Interviewer: What surface of the target does the binder cover?

Designer: It covers one face of a β-sheet, and an adjoining loop, on a thioesterase domain-containing protein from Pseudorhodoferax. The binder, a miniprotein of 81 residues, lays two helices across it. All structures and outcomes here are computational predictions, and none is a laboratory measurement.

Interviewer: The target sequence is: MSALATAVCDVPQGATSRSQAIALLDAALIQAALARNPAAQSVDVIDLHLGFVQPGGTGLQAEGQVTGGGRSVCFCEAELRDAAGQLVARAMATLRYRPSTSPGA

The starting binder is: NNRKRNREEEEEEEEAEDLKEAIKQLRKIFREAIRKLRRVLRESGGGESERKRERRLRLLAMKVRSYEHQIKVLERLLQEQ

Here is the predicted structure of the unmutated complex.
Amino acid sequence: MSALATAVCDVPQGATSRSQAIALLDAALIQAALARNPAAQSVDVIDLHLGFVQPGGTGLQAEGQVTGGGRSVCFCEAELRDAAGQLVARAMATLRYRPSTSPGA
Amino acid sequence: NNRKRNREEEEEEEEAEDLKEAIKQLRKIFREAIRKLRRVLRESGGGESERKRERRLRLLAMKVRSYEHQIKVLERLLQEQ
């Protein structure tokens, strides 16, 4: 059973930069990992791989999902699509869950 | 007191076992990605454009390399525990 999360970000009209695409994908990966483990305070991205498929139109939206893992790490993938549903880019990441601040502090 | 110590030891063992299971999952996913890449390579193209086939191959190769690297990272984390 995989957890799904969506990161939606408005991008400037007419232009989509590679850095904006990466930011959307990164946010979707992180949100998916945190949705799978709500007790985690945050996650660190240990490894990130990106693939650009084709230029996209407007309305970019990234969707991420956890593809596996455990309590300390997870593997996520994310896809970036435009409003027409065309796949623009993909990302894959390993994330490490960060526990909350030490008890007693 | 005694209970707190036992819990911490159990948590450390559970985390190590969790990493080992995650590595096992990744190895299975990695093998599946390799098999898919081989299938696409065997499909000498004709139908769809060469550009579409090249994109699919590039993304599959990326996945294979990513899974391989992820396995190595997790193995290092497990050994450093």
């Amino acid at each position: 059973m995989s957890a799904l999360a969506t990161a939606v970000c408005d991008v400037p009209q007419g232009a989509t930069s590679r850095s904006q695409a990466i930011a959307l994908l990164d946010a979707a990966l992180i949100q998916a990992a945190l949705a799978r483990n709500p007790a985690a305070q945050s996650v660190d991205v240990i490894d990130l791989h990106l693939g650009f498929v084709q230029p996209g139109g407007t309305g970019l939206q990234a969707e991420g999902q956890v593809t596996g893992g455990g309590r300390s790490v997870c593997f996520c993938e994310a896809e970036l699509r435009d409003a027409a549903g065309q796949l623009v880019a993909r990302a894959m990441a390993t994330l490490r869950y960060r526990p909350s601040t030490s008890p007693g502090a | 007191n005694n209970r707190k110590r036992n819990r911490e030891e159990e948590e450390e063992e559970e985390e190590a076992e969790d990493l080992k299971e995650a590595i096992k999952q990744l190895r299975k996913i990695f093998r599946e990605a390799i098999r898919k890449l081989r299938r696409v390579l065997r499909e000498s193209g004709g139908g769809e454009s060469e550009r579409k086939r090249e994109r699919r191959l590039r993304l599959l190769a990326m996945k294979v390399r990513s899974y391989e690297h992820q396995i190595k990272v997790l193995e290092r984390l497990l050994q450093e525990q």

Each round builds on the incumbent, the best design so far, and is compared with it. What does K63F do, in the binder's second helix?

Designer: The calculation has no preference. Binder K63 packs against target M92 but sits near the like charge of target R90. Phenylalanine removes that charge and touches both, to no net benefit, so lysine stays.

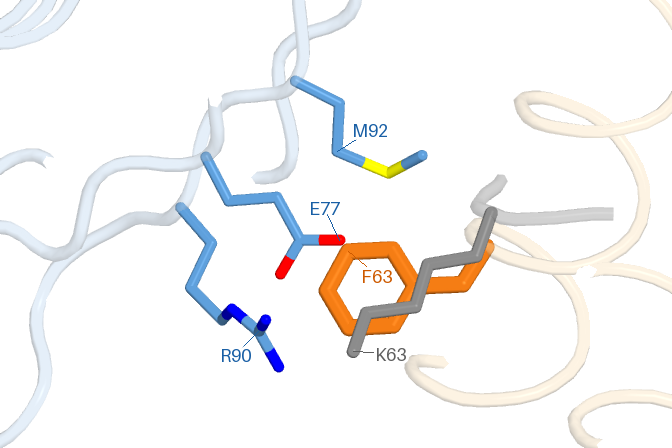
K63F beside target E77, R90 and M92, with the old side chain gray, the new one orange and target residues blue. These views use one predicted model apiece and draw its polar contacts as dashes; the text counts only contacts that most of the models share.

Interviewer: And E14M, in the first helix?

Designer: It comes out level, and is not kept. The salt bridge to target R71 gives way to a glancing contact, which suggests that this charge pair is dispensable.

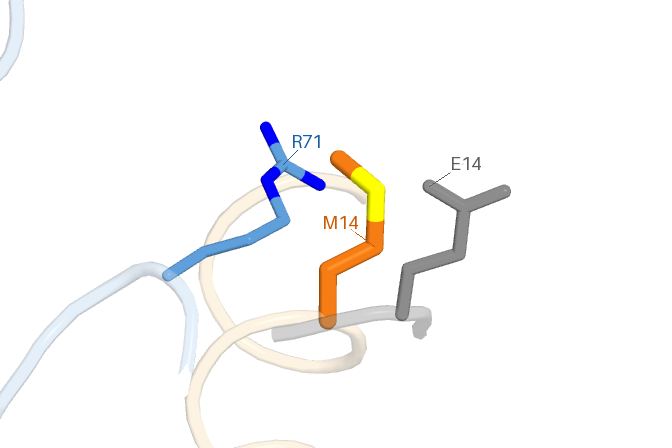
E14M beside target R71.

Interviewer: What about S66V/H69A, in the second helix?

Designer: The calculation favors the pair, which becomes the incumbent. Valine gives up serine's hydrogen bond to target H49 but still packs against H49 and M92. Alanine loses histidine's contact with target D47 and only grazes H49. A nonpolar side chain may suit the spot beside M92, but neither substitution can be credited alone.

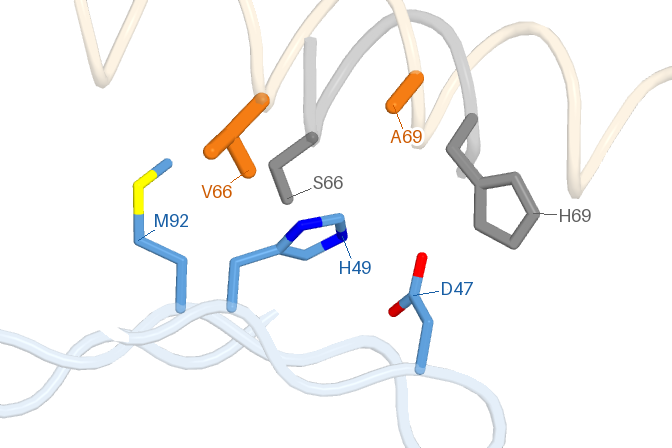
S66V/H69A with target D47, H49 and M92.

Interviewer: How does L26Y fare, in the first helix?

Designer: It is disfavored, so leucine stays. Both residues rest on target F75, and tyrosine adds a hydrogen bond to target T67. Perhaps the larger, more polar side chain fits less comfortably, outweighing that bond.

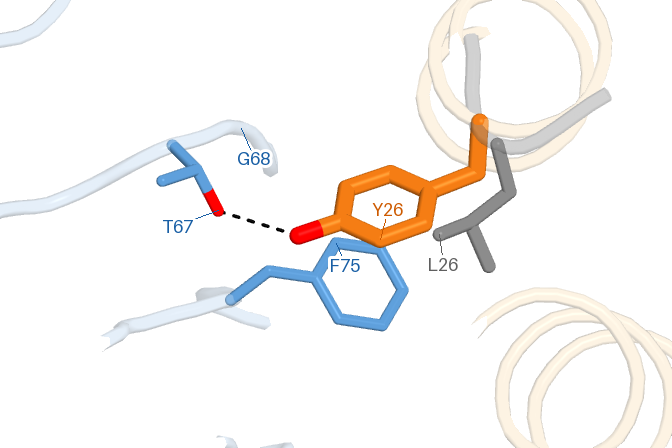
L26Y with target T67, G68 and F75.

Interviewer: And L77V, near the end of the second helix?

Designer: This one is favored and carried forward. Leucine brushes target I46 and R96, and valine only R96, which explains little. Elsewhere, binder K63 gains a salt bridge to target E77, and binder L74 meets target T94. Binder D18 loses a hydrogen bond to target R71's backbone, and binder M62 leaves target H49 and L50. The helices may be settling differently.

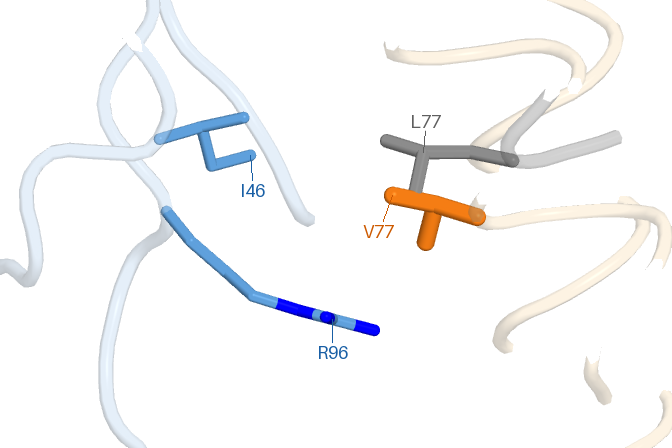
L77V with target I46 and R96.

Interviewer: What happens with M62F, in the same helix?

Designer: The calculation favors it, and it joins the incumbent. Methionine by now hardly reaches target R90, whereas phenylalanine lies against target H49, L50, G51, R90 and M92. Glycine has no side chain, so the broad ring probably fills open space over G51. Binder K63 also no longer sits close to R90's like charge.

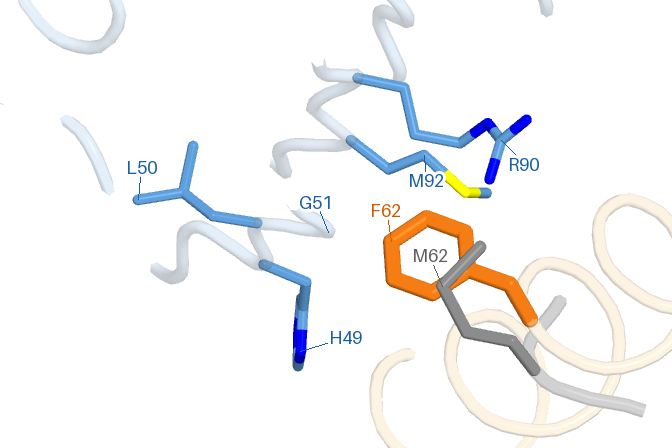
M62F with target H49, L50, G51, R90 and M92.

Interviewer: And Q81L, at the binder's tail?

Designer: It makes no real difference and is dropped. Glutamine has no steady contact, and leucine merely skims target R96. A salt bridge appears between binder E15 and R96, without evident benefit.

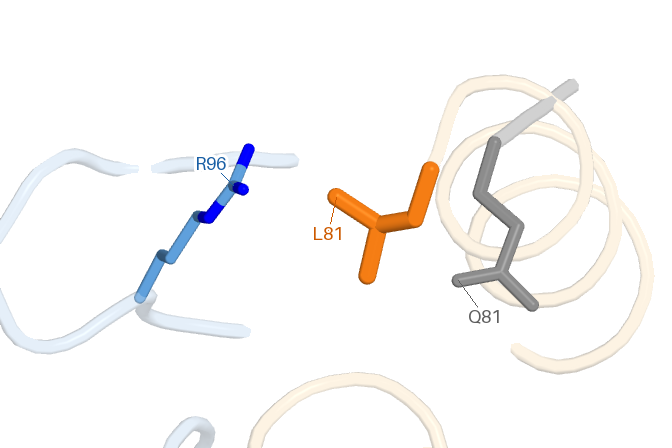
Q81L beside target R96.

Interviewer: How about A69I/V73T, in the second helix?

Designer: Together they are disfavored, and the incumbent stands. Isoleucine packs against target H49 more fully than alanine does, while threonine, like valine, just brushes target I46 and D47. Added bulk or added polarity could be responsible, but the contacts don't say which.

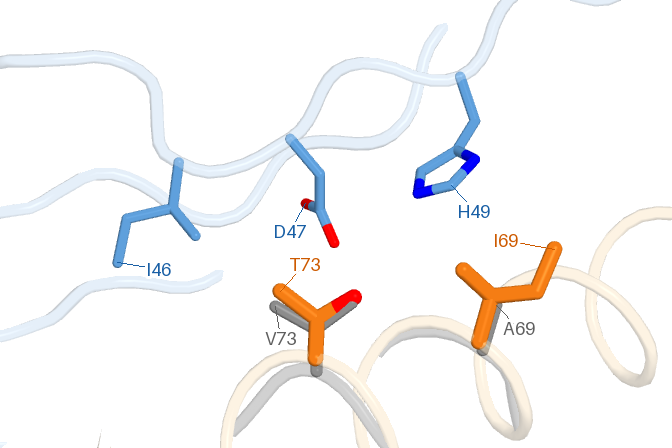
A69I/V73T with target I46, D47 and H49.

Interviewer: What does L59G do, earlier in that helix?

Designer: The result is a tie, so leucine remains. Glycine gives up most of leucine's packing against target R90, so that contact seems to contribute little.

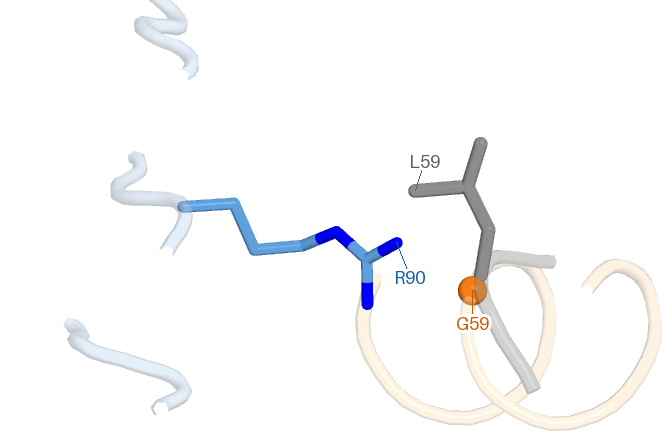
L59G beside target R90.

Interviewer: And Q70H, also in the second helix?

Designer: The calculation strongly disfavors it, and glutamine stays. Glutamine hydrogen-bonds to target T94. Histidine keeps that bond, adds one to target D47 and packs against target A93 and T94, and the E15 bridge to target R96 appears again. These contacts don't explain the loss, though a rigid ring may fit poorly where a flexible amide sits well.

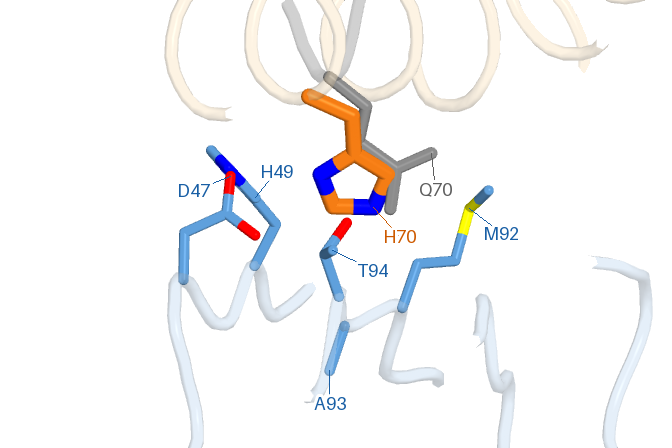
Q70H with target D47, H49, M92, A93 and T94.

Interviewer: What about Q25H/Y67F, one in each helix?

Designer: The pair is neither favored nor disfavored, and is not kept. Histidine trades glutamine's packing and backbone hydrogen bond at target G69 for contact with target F75. Phenylalanine stays on target M92 but lacks the hydroxyl that bonds to target E77. Neither bond looks essential, although the new contacts, again including E15 with target R96, could mask a cost.

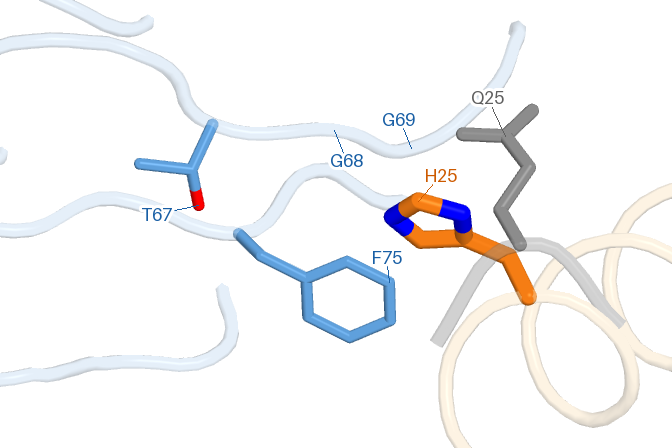
Q25H with target T67, G68, G69 and F75.

Interviewer: And L59M?

Designer: Predicted binding is essentially unchanged, so leucine is retained. Methionine packs against target R90 as leucine does, and the E15 bridge recurs. Together with the glycine result, this points to a tolerant position.

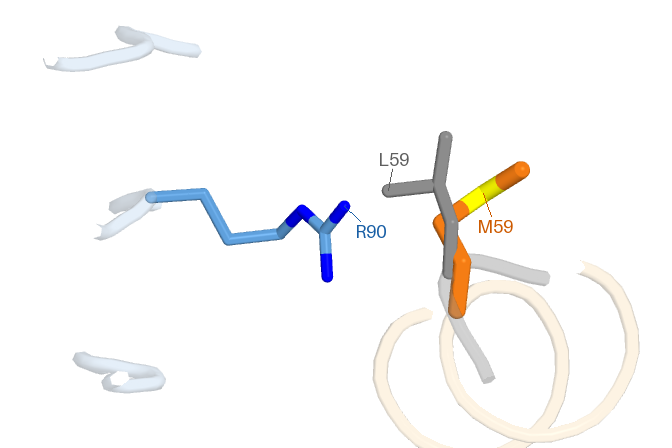
L59M beside target R90.

Interviewer: How does K63N turn out?

Designer: It is disfavored and dropped. Asparagine hydrogen-bonds to target R90, and binder R55 picks up target V53, but lysine's salt bridge to target E77 and its packing on M92 are gone. Phenylalanine, tolerated before that bridge formed, still reaches M92, so the packing may matter as well as the charge.

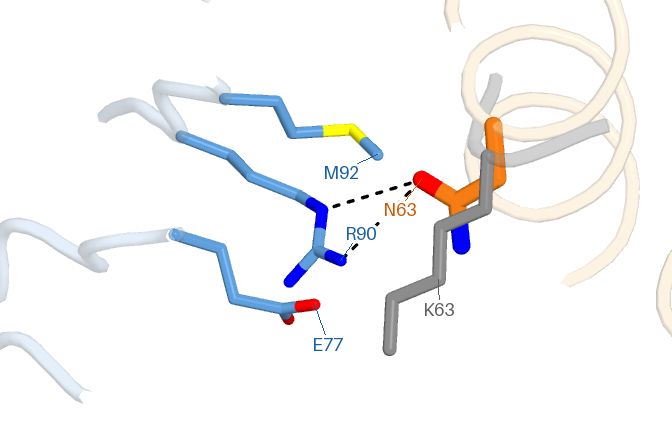
K63N with target E77, R90 and M92.

Interviewer: And A22G, in the first helix?

Designer: The calculation is indifferent, and alanine stays. Its methyl group rests on target F75, which glycine scarcely reaches, so this small contact appears to be optional.

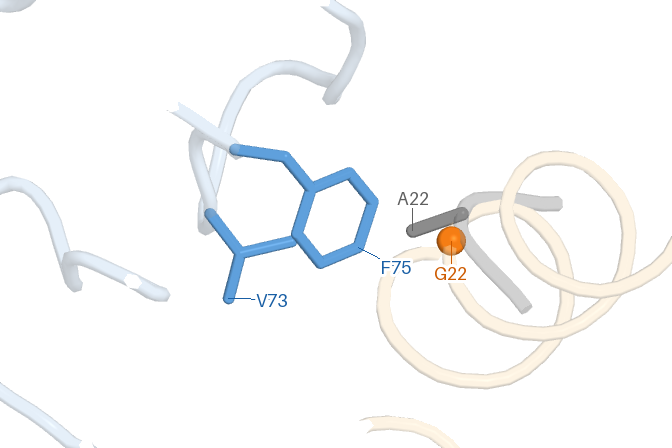
A22G with target V73 and F75.

Interviewer: What comes of D18P/K63V, which alters both helices?

Designer: It is heavily disfavored, and the incumbent holds. Binder D18 normally hydrogen-bonds to target S72, while K63 engages target E77 and M92. The variant has no reliable predicted placement, so its contacts can't be read. Proline can disrupt a helix, and valine cannot form a salt bridge, but their effects can't be separated here.

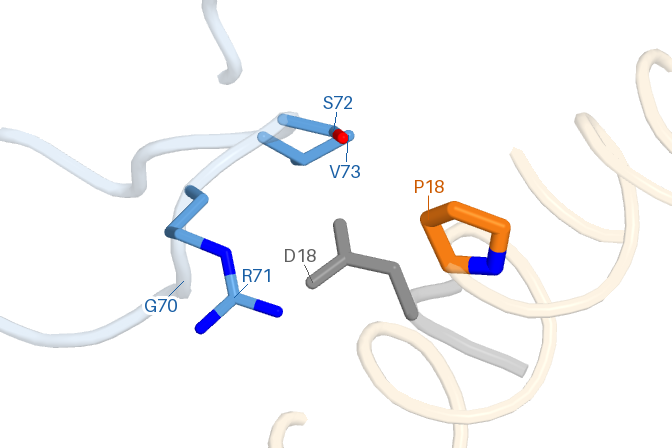
D18P with target G70, R71, S72 and V73.

Interviewer: And I29F, in the first helix?

Designer: It is favored by the calculation and kept. Both side chains only graze target T67, and binder Y67 loses its hydrogen bond to target E77, so the contacts leave the gain unexplained.

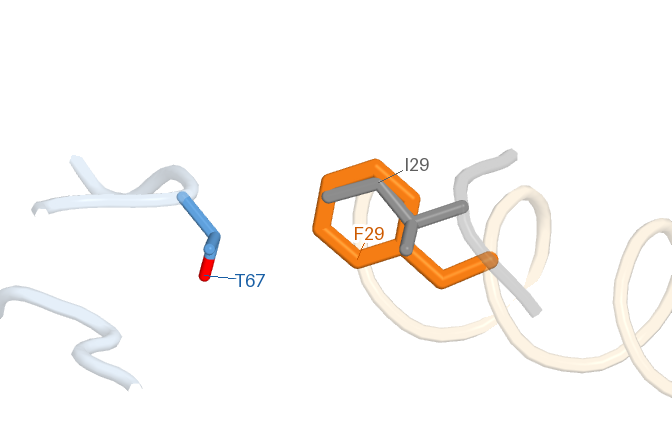
I29F beside target T67.

Interviewer: Which design is best overall?

Designer: The one carrying I29F/M62F/S66V/H69A/L77V. The calculation favors it over the start by a wide margin, and its interface is predicted with confidence.

Its sequence is: NNRKRNREEEEEEEEAEDLKEAIKQLRKFFREAIRKLRRVLRESGGGESERKRERRLRLLAFKVRVYEAQIKVLERVLQEQ

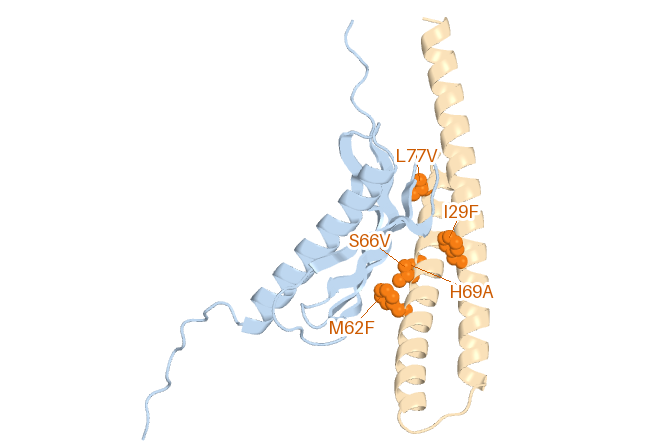
The whole final complex, with the target pale blue, the binder pale orange and side chains that differ from the start as orange spheres.

Interviewer: So what does this target want from a binder?

Designer: The predictions favor nonpolar cover over target H49, G51 and M92, with an aromatic ring at binder position 62 and valine at 66, paired with alanine at 69. They favor glutamine at 70 for target T94, and a long side chain at 63, where lysine reaches both target M92 and E77. Binder leucines 26 and 74 cover target F75, and of the two tried at 26, leucine is preferred to tyrosine. At the margins, phenylalanine at 29 and valine at 77 help, for less clear reasons.

Binder positions 14, 22, 59 and 81 tolerate the substitutions tried. The predictions argue against histidine at 70, asparagine at 63, and the pairs A69I/V73T and D18P/K63V. On this surface, an added hydrogen bond alone is a poor guide to better predicted binding.